The target was a DUF985 domain-containing protein from Bacteroidota.

Target sequence: MQKQNDYMKKDASYWIKELKLKPHPEGGHYVETYKSQVYASENEVAQCKNRQQCASLIYYLLNKDECSAFHRLQSDEIWLFHAGSSLNIYLIEPTGNLRIEKLGSQPDREENLQVFVPANTWFAAELNQKDSYGLMSCLVSPGFEWQQFELAEKNKLLQEFPKHTVLINRLCKEKIN

Starting minibinder sequence: DDLSAEELYRRLREHFSEEELAEEAPAMRGYAGSDAMREIFVMLLESEPSFRRFALEKLRERQ

The two are predicted to dock like this:
């Protein structure tokens, strides 16, 4: 009985194939599914090439021991849970204090179905179930632009927030010596 | 510009080390020196028009 259900169980490769996900520089896989046709109005700046769409939305997936490495955006981001393992989302606030939010399907276990990450906040995420996947959406407002995305450099982040050394060493991209 | 993503990356590497590309493209920080650098960079050039425009801008600055 259990063996029949295991055959039909969805995994990361199912979602990557069905949603046509591709690797993300922060880790995991993504695809943009929505970019607003409404633009933010910046009358004095509207002649500037930096006029942004109001929002964008991606599917995002982490598998097993993959993580969303420490990064920040110049836009707000909301994570919306869909399926799989719950996640910890680690935010280093401007004060240097660490805040941890759980993203998941069980509000009665203090998991949030939505987690808000304010603009210009260093954050990272990892699955709580390391032999599973996590599927979510990420809404970004104003709409995502690669010029606004910054992946943390480990050594600089360690210098700025030395009290979070263990976390930063675990959740930043490694440089190859 | 009509360059393929592979050719654009190759031309960038004539002017930028991987480390320099990661400084110019903050999305690639942490990938410099890894086997994945080229693959991720090329994928973004193919799939992300804003990343491609940014990369073309950087190439023009060095010419």
């Amino acid at each position: 009985m259990q063996k029949q259900n295991d055959y039909m169980k969805k995994d990361a490769s199912y979602w990557i194939k069905e949603l046509k996900l591709k690797p993300h520089p922060e880790g995991g896989h993504y695809v943009e599914t929505y970019k607003s046709q409404v633009y933010a109005s910046e009358n004095e700046v509207a002649q500037c090439k930096n006029r942004q769409q109001c929002a964008s939305l991606i599917y995002y997936l982490l598998n097993k021991d993959e993580c969303s490495a420490f990064h920040r955006l110049q836009s707000d981001e909301i994570w919306l849970f869909h399926a799989g393992s719950s996640l910890n989302i680690y935010l280093i606030e401007p004060t240097g204090n660490l805040r941890i939010e759980k993203l998941g399907s069980q509000p009665d276990r203090e998991e949030n179905l939505q987690v808000f990450v304010p603009a210009n906040t260093w954050f990272a995420a990892e699955l709580n179930q390391k032999d599973s996947y996590g599927l979510m959406s990420c809404l970004v407002s104003p709409g995502f632009e690669w010029q606004q995305f910054e992946l943390a450099e480990k050594n600089k982040l360690l210098q700025e927030f030395p009290k979070h050394t263990v976390l930063i060493n675990r959740l930043c991209k490694e440089k190859i010596n | 510009d009509d360059l393929s993503a592979e050719e654009l990356y190759r031309r960038l590497r004539e002017h930028f080390s991987e480390e320099e590309l990661a400084e110019e493209a903050p999305a690639m920080r942490g990938y410099a020196g890894s086997d994945a650098m080229r693959e991720i960079f090329v994928m973004l050039l193919e799939s992300e028009p804003s990343f491609r425009r940014f990369a073309l801008e950087k190439l023009r600055e060095r010419q």

All structures and binding changes described here came from computational prediction, and none was measured.

## Round 1

The binder mutations Glu19Arg and Arg29Gly together improved predicted binding, and the variant became the current lead. The starting design had not been placed reliably on the target, so it offered no contacts for comparison. In the variant, Arg19 in helix 2 formed a salt bridge with target Glu153, although it also lay near the like-charged Lys175. Gly29 in helix 3 only grazed target Leu151 and Glu153. Both a better charge match and reduced bulk were plausible contributors, but their effects could not be separated.

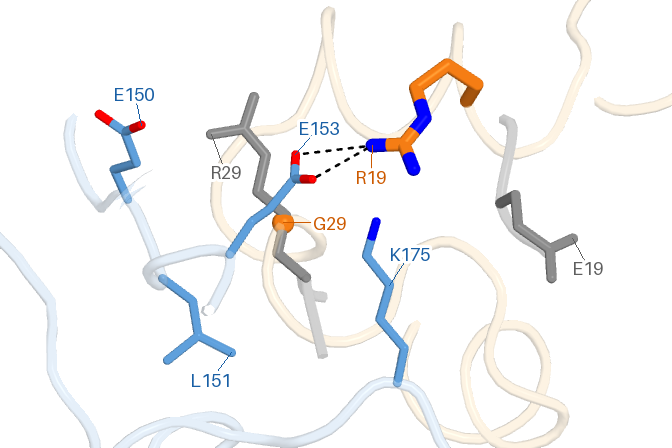
Glu19Arg and Arg29Gly with target Glu150, Leu151, Glu153 and Lys175; in the close-ups, old side chains are gray, new ones orange and target residues blue. Throughout, dashed lines are the polar contacts of just the one model drawn; the text counts only contacts that most of the models share.

## Round 2

Ile40Asn, in helix 4, improved predicted binding and was carried forward. Ile40 had rested against target Pro25, whereas the polar Asn40 made no persistent target contact. Binder Met28 now packed against Pro25, suggesting that removing the branched isoleucine let the flexible methionine cover the proline ring more favorably.

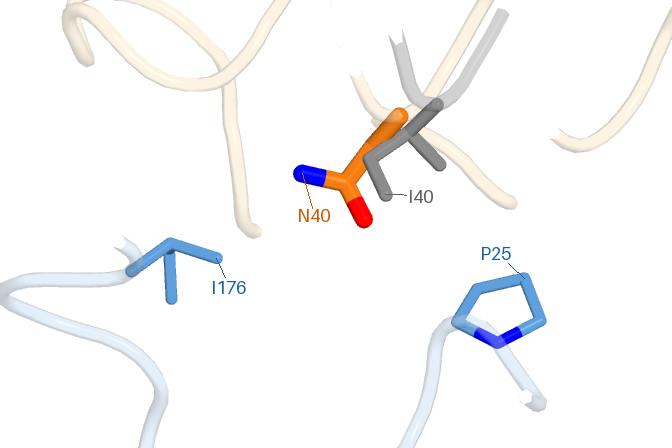
Ile40Asn with target Pro25 and Ile176.

## Round 3

Pro26Gly, in helix 3, sharply reduced predicted binding and was discarded. In the current lead, Pro26 lay against target Glu150 and shared a backbone hydrogen bond with Leu151. The variant had no dependable binding position. Glycine removed both the ring's packing surface and its restraint on the backbone, which may have held this segment in shape for hydrogen bonding.

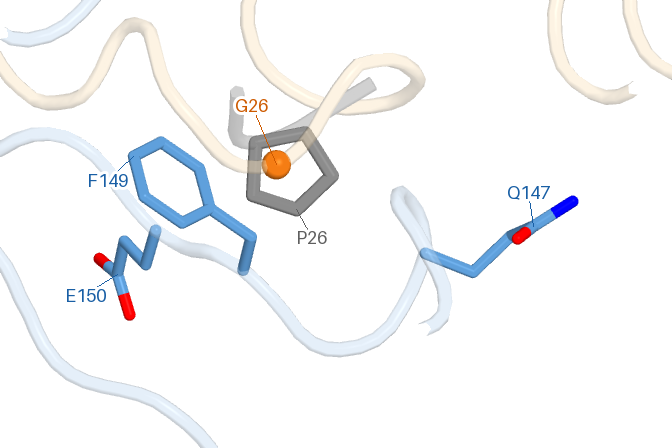
Pro26Gly, overlaid on the earlier design's pose, with target Gln147, Phe149 and Glu150.

## Round 4

Combining Leu44Ile in helix 4 with Glu48Gln in the following loop greatly reduced predicted binding, and neither was kept. Leu44 had contacted target Pro25 and Trp146. Glu48 had formed a salt bridge with target Lys22, hydrogen-bonded to Tyr30 and Trp146, and leaned on the tryptophan. The variant could not be positioned with confidence. Altered branching at position 44, loss of charge at position 48, or both could have been responsible.

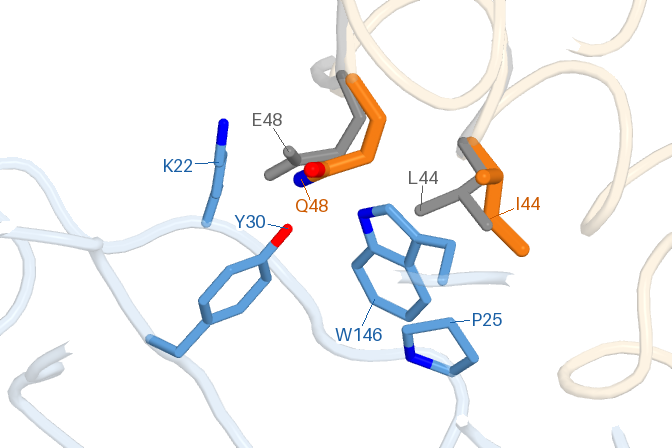
Leu44Ile and Glu48Gln, overlaid on the earlier design's pose, with target Lys22, Pro25, Tyr30 and Trp146.

## Round 5

With Met43Ile in helix 4 and Phe54Gln in helix 5, predicted binding was much reduced, so the current lead stood. Met43 had packed against target Pro23, and Phe54 against Gln147. No reliable arrangement emerged for the variant. One mutation shortened a flexible nonpolar side chain and the other replaced an aromatic ring with an amide, and either might have disrupted the fit.

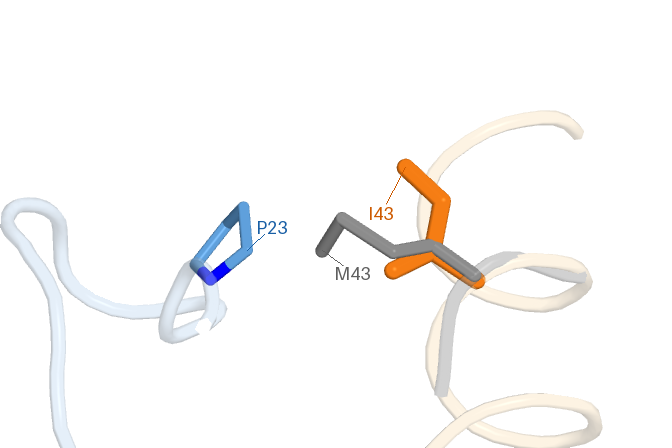
Met43Ile, overlaid on the earlier design's pose, with target Pro23.

## Round 6

Pro26Ala caused a large reduction in predicted binding and was rejected. As with glycine, the proline's contact with target Glu150 and backbone hydrogen bond to Leu151 gave way to an uncertain placement. Alanine is less flexible than glycine and favors helices, so the result pointed to a need for the proline ring itself.

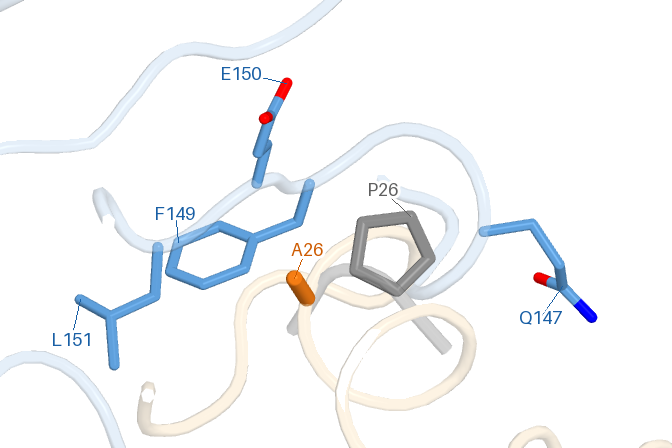
Pro26Ala, overlaid on the earlier design's pose, with target Gln147, Phe149, Glu150 and Leu151.

## Round 7

Tyr31Phe in helix 3, paired with Phe51Leu in helix 5, strongly reduced predicted binding, and both were dropped. Tyr31 had hydrogen-bonded to the backbone of target Pro25 while packing against Pro25, Leu151 and Lys173. Phe51 had rested on target Trp146. The variant, whose position was unresolved, lacked both the tyrosine hydroxyl and the aromatic partner for the tryptophan. Which loss mattered more was unknown.

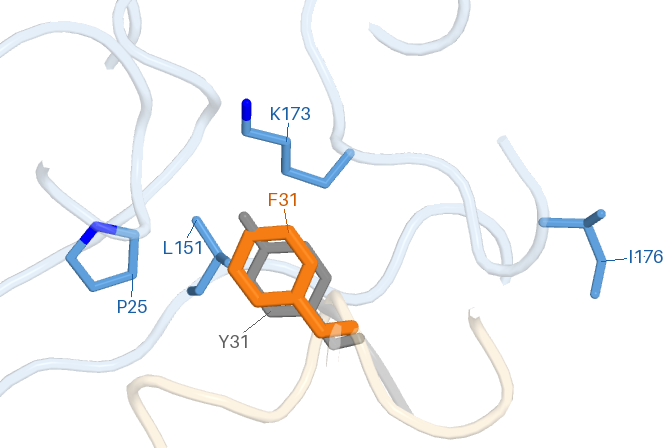
Tyr31Phe with target Pro25, Leu151, Lys173 and Ile176.

## Round 8

Predicted binding improved with Ser47Gln in helix 4, and this variant became the current lead. Gln47 preserved the serine's packing against target Lys22 and its backbone hydrogen bond to that residue, while adding a hydrogen bond to the backbone of Pro23. Binder Met43 also gained contact with target Pro25. The longer amide side chain apparently reached a backbone partner that serine could not.

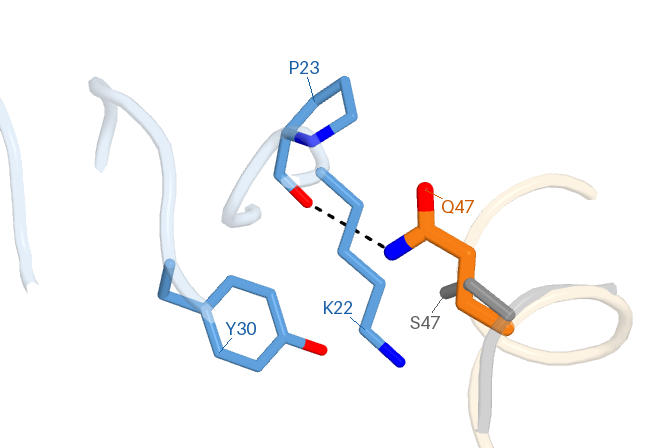
Ser47Gln with target Lys22, Pro23 and Tyr30.

## Round 9

Ala27Gly in helix 3 and Phe51Ile in helix 5 together reduced predicted binding severely and were not retained. Ala27 had nestled against target Trp146 and Phe149, with a backbone hydrogen bond to the latter, and Phe51 had also contacted Trp146. The variant adopted no trustworthy pose. Both mutations removed nonpolar surface beside the same tryptophan, a likely cost that could not be assigned to either alone.

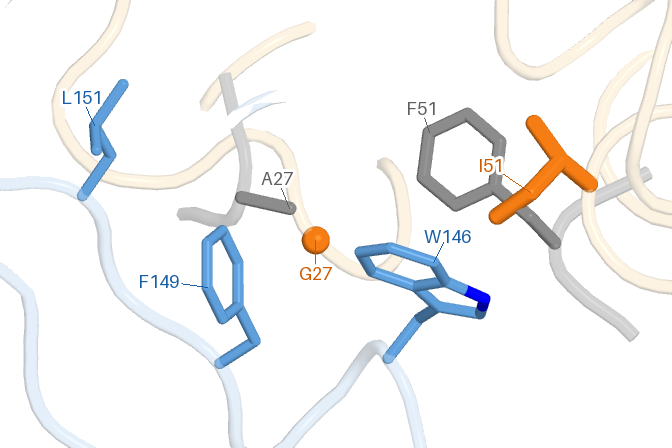
Ala27Gly and Phe51Ile with target Trp146, Phe149 and Leu151.

## Round 10

Glu24His, in helix 2, reduced predicted binding and was set aside. Neither glutamate nor histidine touched the target consistently, so the contacts did not explain the result.

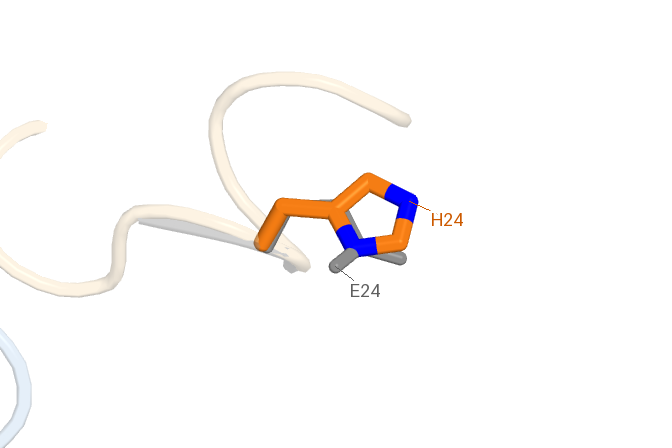
Glu24His, with no target residue close enough to be drawn.

## Round 11

The loop mutation Asp35Val reduced predicted binding, leaving the current lead in place. Asp35 had only brushed target Ile176, whereas Val35 packed against it, as might be expected of two nonpolar side chains. However, binder Met43 lost its contact with target Pro25. The local gain may have been outweighed by a poorer fit elsewhere.

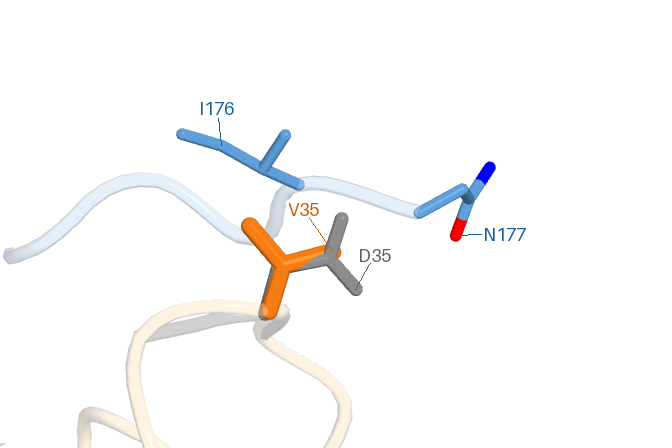
Asp35Val with target Ile176 and Asn177.

## Round 12

Predicted binding was greatly reduced by the loop mutation Ser34Val combined with Phe51Leu, and the pair was discarded. Ser34 had made only glancing contact with target Glu174 and Ile176, while Phe51 had lain against Trp146. The variant's placement was unreliable. Every variant lacking Phe51 had fared similarly, which suggested a role for its ring, although each had also carried another mutation.

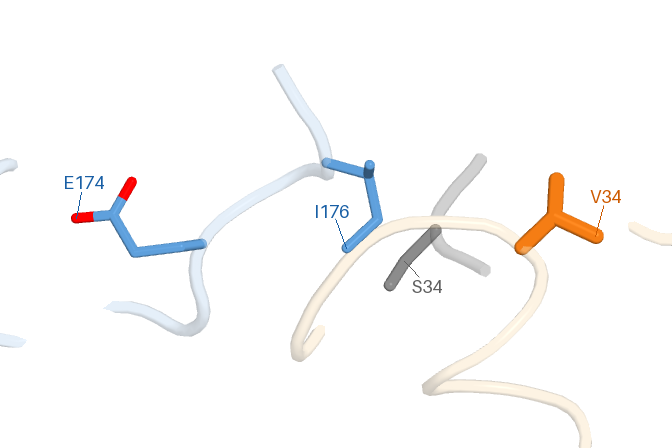
Ser34Val, overlaid on the earlier design's pose, with target Glu174 and Ile176.

## Round 13

Pro26Ala, this time in the lead containing Gln47, again reduced predicted binding steeply and was rejected. Without the proline, which had contacted target Glu150 and hydrogen-bonded through its backbone to Leu151, no convincing pose was found. The added hydrogen bond from helix 4 was evidently not enough to compensate.

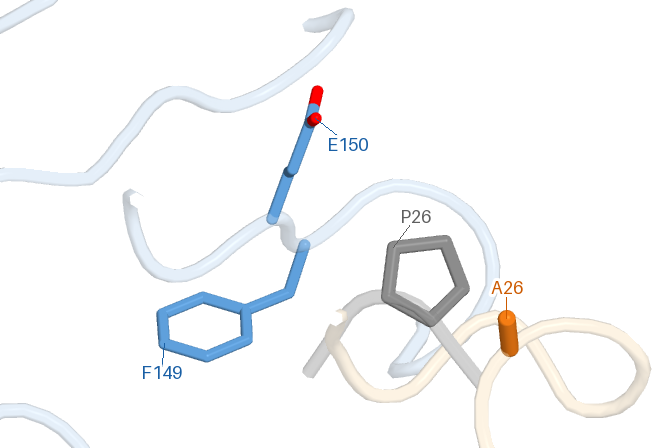
Pro26Ala with target Phe149 and Glu150.

## Round 14

Ala25Phe, in the binder loop preceding helix 3, improved predicted binding and was adopted into the current lead. Neither residue made lasting contact with the target. An indirect effect on the neighboring Pro26 and Ala27 was conceivable, but the contacts gave no explanation.

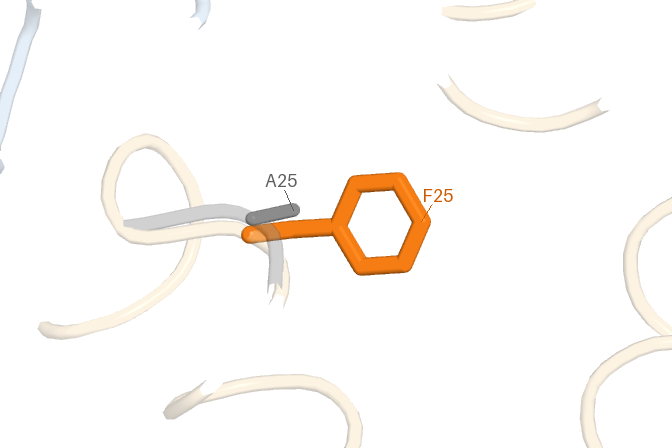
Ala25Phe, with no target residue close enough to be drawn.

## Round 15

A large reduction in predicted binding followed Gly29Phe in helix 3, and glycine was kept. Gly29 had skimmed target Leu151, Ala152 and Glu153, whereas Phe29 pressed against Glu150. The ring may have hindered the close approach of helix 3 to this stretch of the target. That interpretation also fitted round 1, in which a bulky arginine had been removed from the same position.

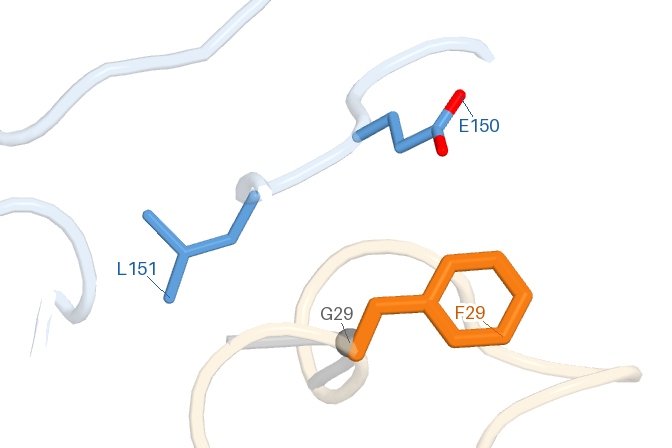
Gly29Phe with target Glu150 and Leu151.

## Round 16

Ala27Phe drastically reduced predicted binding and was not carried forward. The alanine had fitted against target Trp146 and Phe149 while hydrogen-bonding to Phe149, backbone to backbone. The variant could not be placed reliably. A site that held a methyl group so near the target backbone probably had no room for a ring, despite its aromatic surroundings.

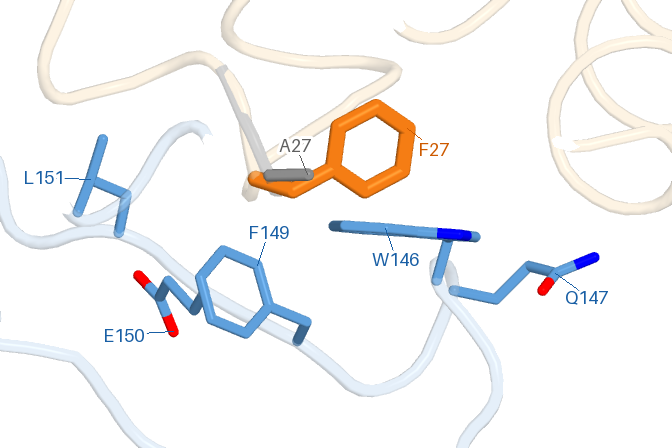
Ala27Phe with target Trp146, Gln147, Phe149, Glu150 and Leu151.

## Round 17

Tyr31Asp left predicted binding much reduced, and tyrosine was retained. Asp31 only grazed target Lys173, giving up the tyrosine's hydrogen bond to the Pro25 backbone and its packing against Pro25, Leu151 and Lys173. The backbone hydrogen bond between binder Gly30 and target Leu151 also disappeared, and binder Arg19 lost both its salt bridge with Glu153 and its proximity to the like-charged Lys156. A short, charged side chain seemed unable to fill this largely nonpolar site or support the neighboring contacts.

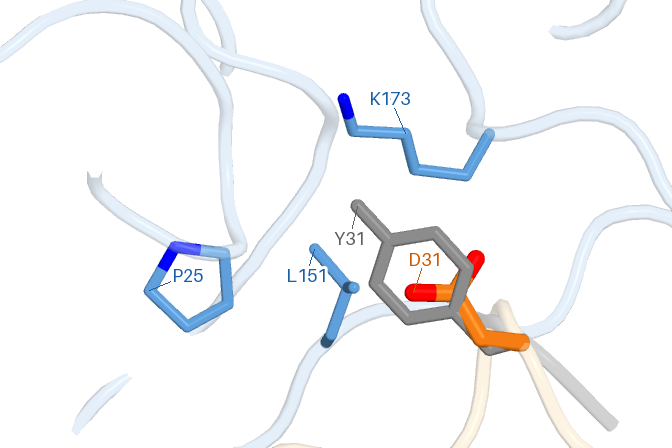
Tyr31Asp with target Pro25, Leu151 and Lys173.

## Round 18

Leu44Tyr produced a steep reduction in predicted binding and was dropped. Leu44 had bridged target Pro25 and Trp146. Tyr44 instead packed along Pro23, His24 and Pro25 and hydrogen-bonded to the backbones of Pro23 and His24, but no longer contacted Trp146. Binder Met43 lost contact with target Pro25, and binder Glu48 lost its packing against Tyr30 and its hydrogen bond to Trp146. The larger side chain appeared to gain its new contacts by displacing more valuable ones.

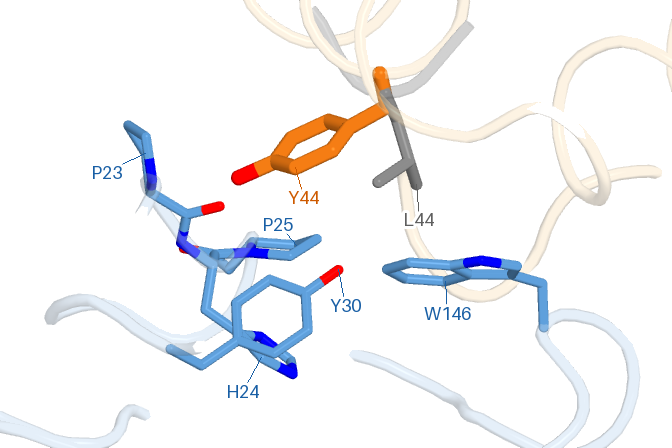
Leu44Tyr with target Pro23, His24, Pro25, Tyr30 and Trp146.

## Round 19

The loop mutation Ala32Glu reduced predicted binding and was not kept. Ala32 had lightly touched target Glu153 and Lys175. Glu32 gained a backbone hydrogen bond to Lys175 but brought a negative charge close to Glu153, and binder Arg19 no longer paired with Glu153 or lay near Lys156. Charge repulsion and the broken salt bridge probably outweighed the new bond.

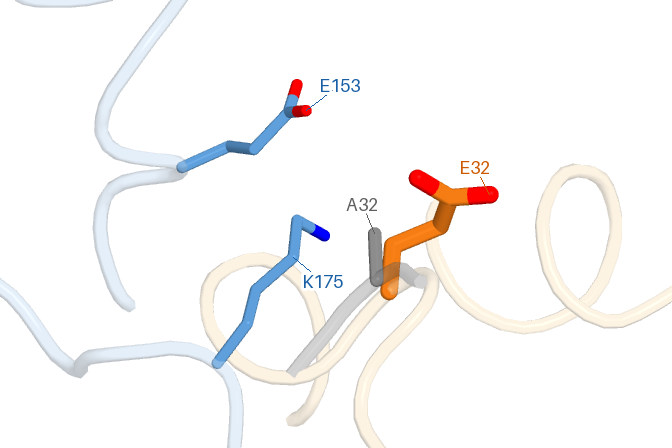
Ala32Glu with target Glu153 and Lys175.

## Final design

The best design was the lead from round 14, carrying Glu19Arg, Ala25Phe, Arg29Gly, Ile40Asn and Ser47Gln. Its predicted binding was greatly improved over the start, and its interface was modelled with confidence.

Final sequence: DDLSAEELYRRLREHFSERELAEEFPAMGGYAGSDAMRENFVMLLEQEPSFRRFALEKLRERQ

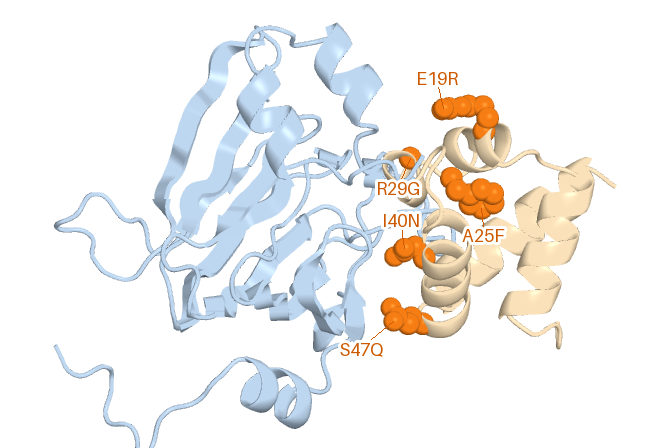
The final complex, with the target in pale blue, the binder in pale orange and side chains that differ from the start as orange spheres.

The predictions favored a binder whose helix 3 lay close against the target strand from Phe149 to Leu151, with backbone hydrogen bonds from binder Pro26, Ala27 and Gly30. They favored a rigid proline at position 26, a small alanine at 27 and glycine at 29, with Tyr31 supplying a ring and a hydrogen bond to the target's Pro25 backbone.

Nonpolar binder side chains covered the target's exposed rings: Met28, Met43 and Leu44 met Pro25, while Ala27, Leu44 and Phe51 met Trp146. Binder Phe54 rested on target Gln147, and Asp35 on Ile176. The favored polar contacts paired binder Arg19 with target Glu153, Gln47 with Lys22 and the Pro23 backbone, and Glu48 with Lys22, Tyr30 and Trp146. Evidence for positions 19, 43, 48, 51 and 54 came only from paired mutations. Asn40 and Phe25 were preferred without steady target contacts of their own.

The predictions disfavored replacing binder Pro26 or Tyr31, placing aromatic bulk at positions 27, 29 or 44, and adding negative charge near target Glu153. They also disfavored valine at 35 and histidine at 24, and repeatedly went against new contacts made at the expense of the existing network around target Pro25, Trp146 and Glu153.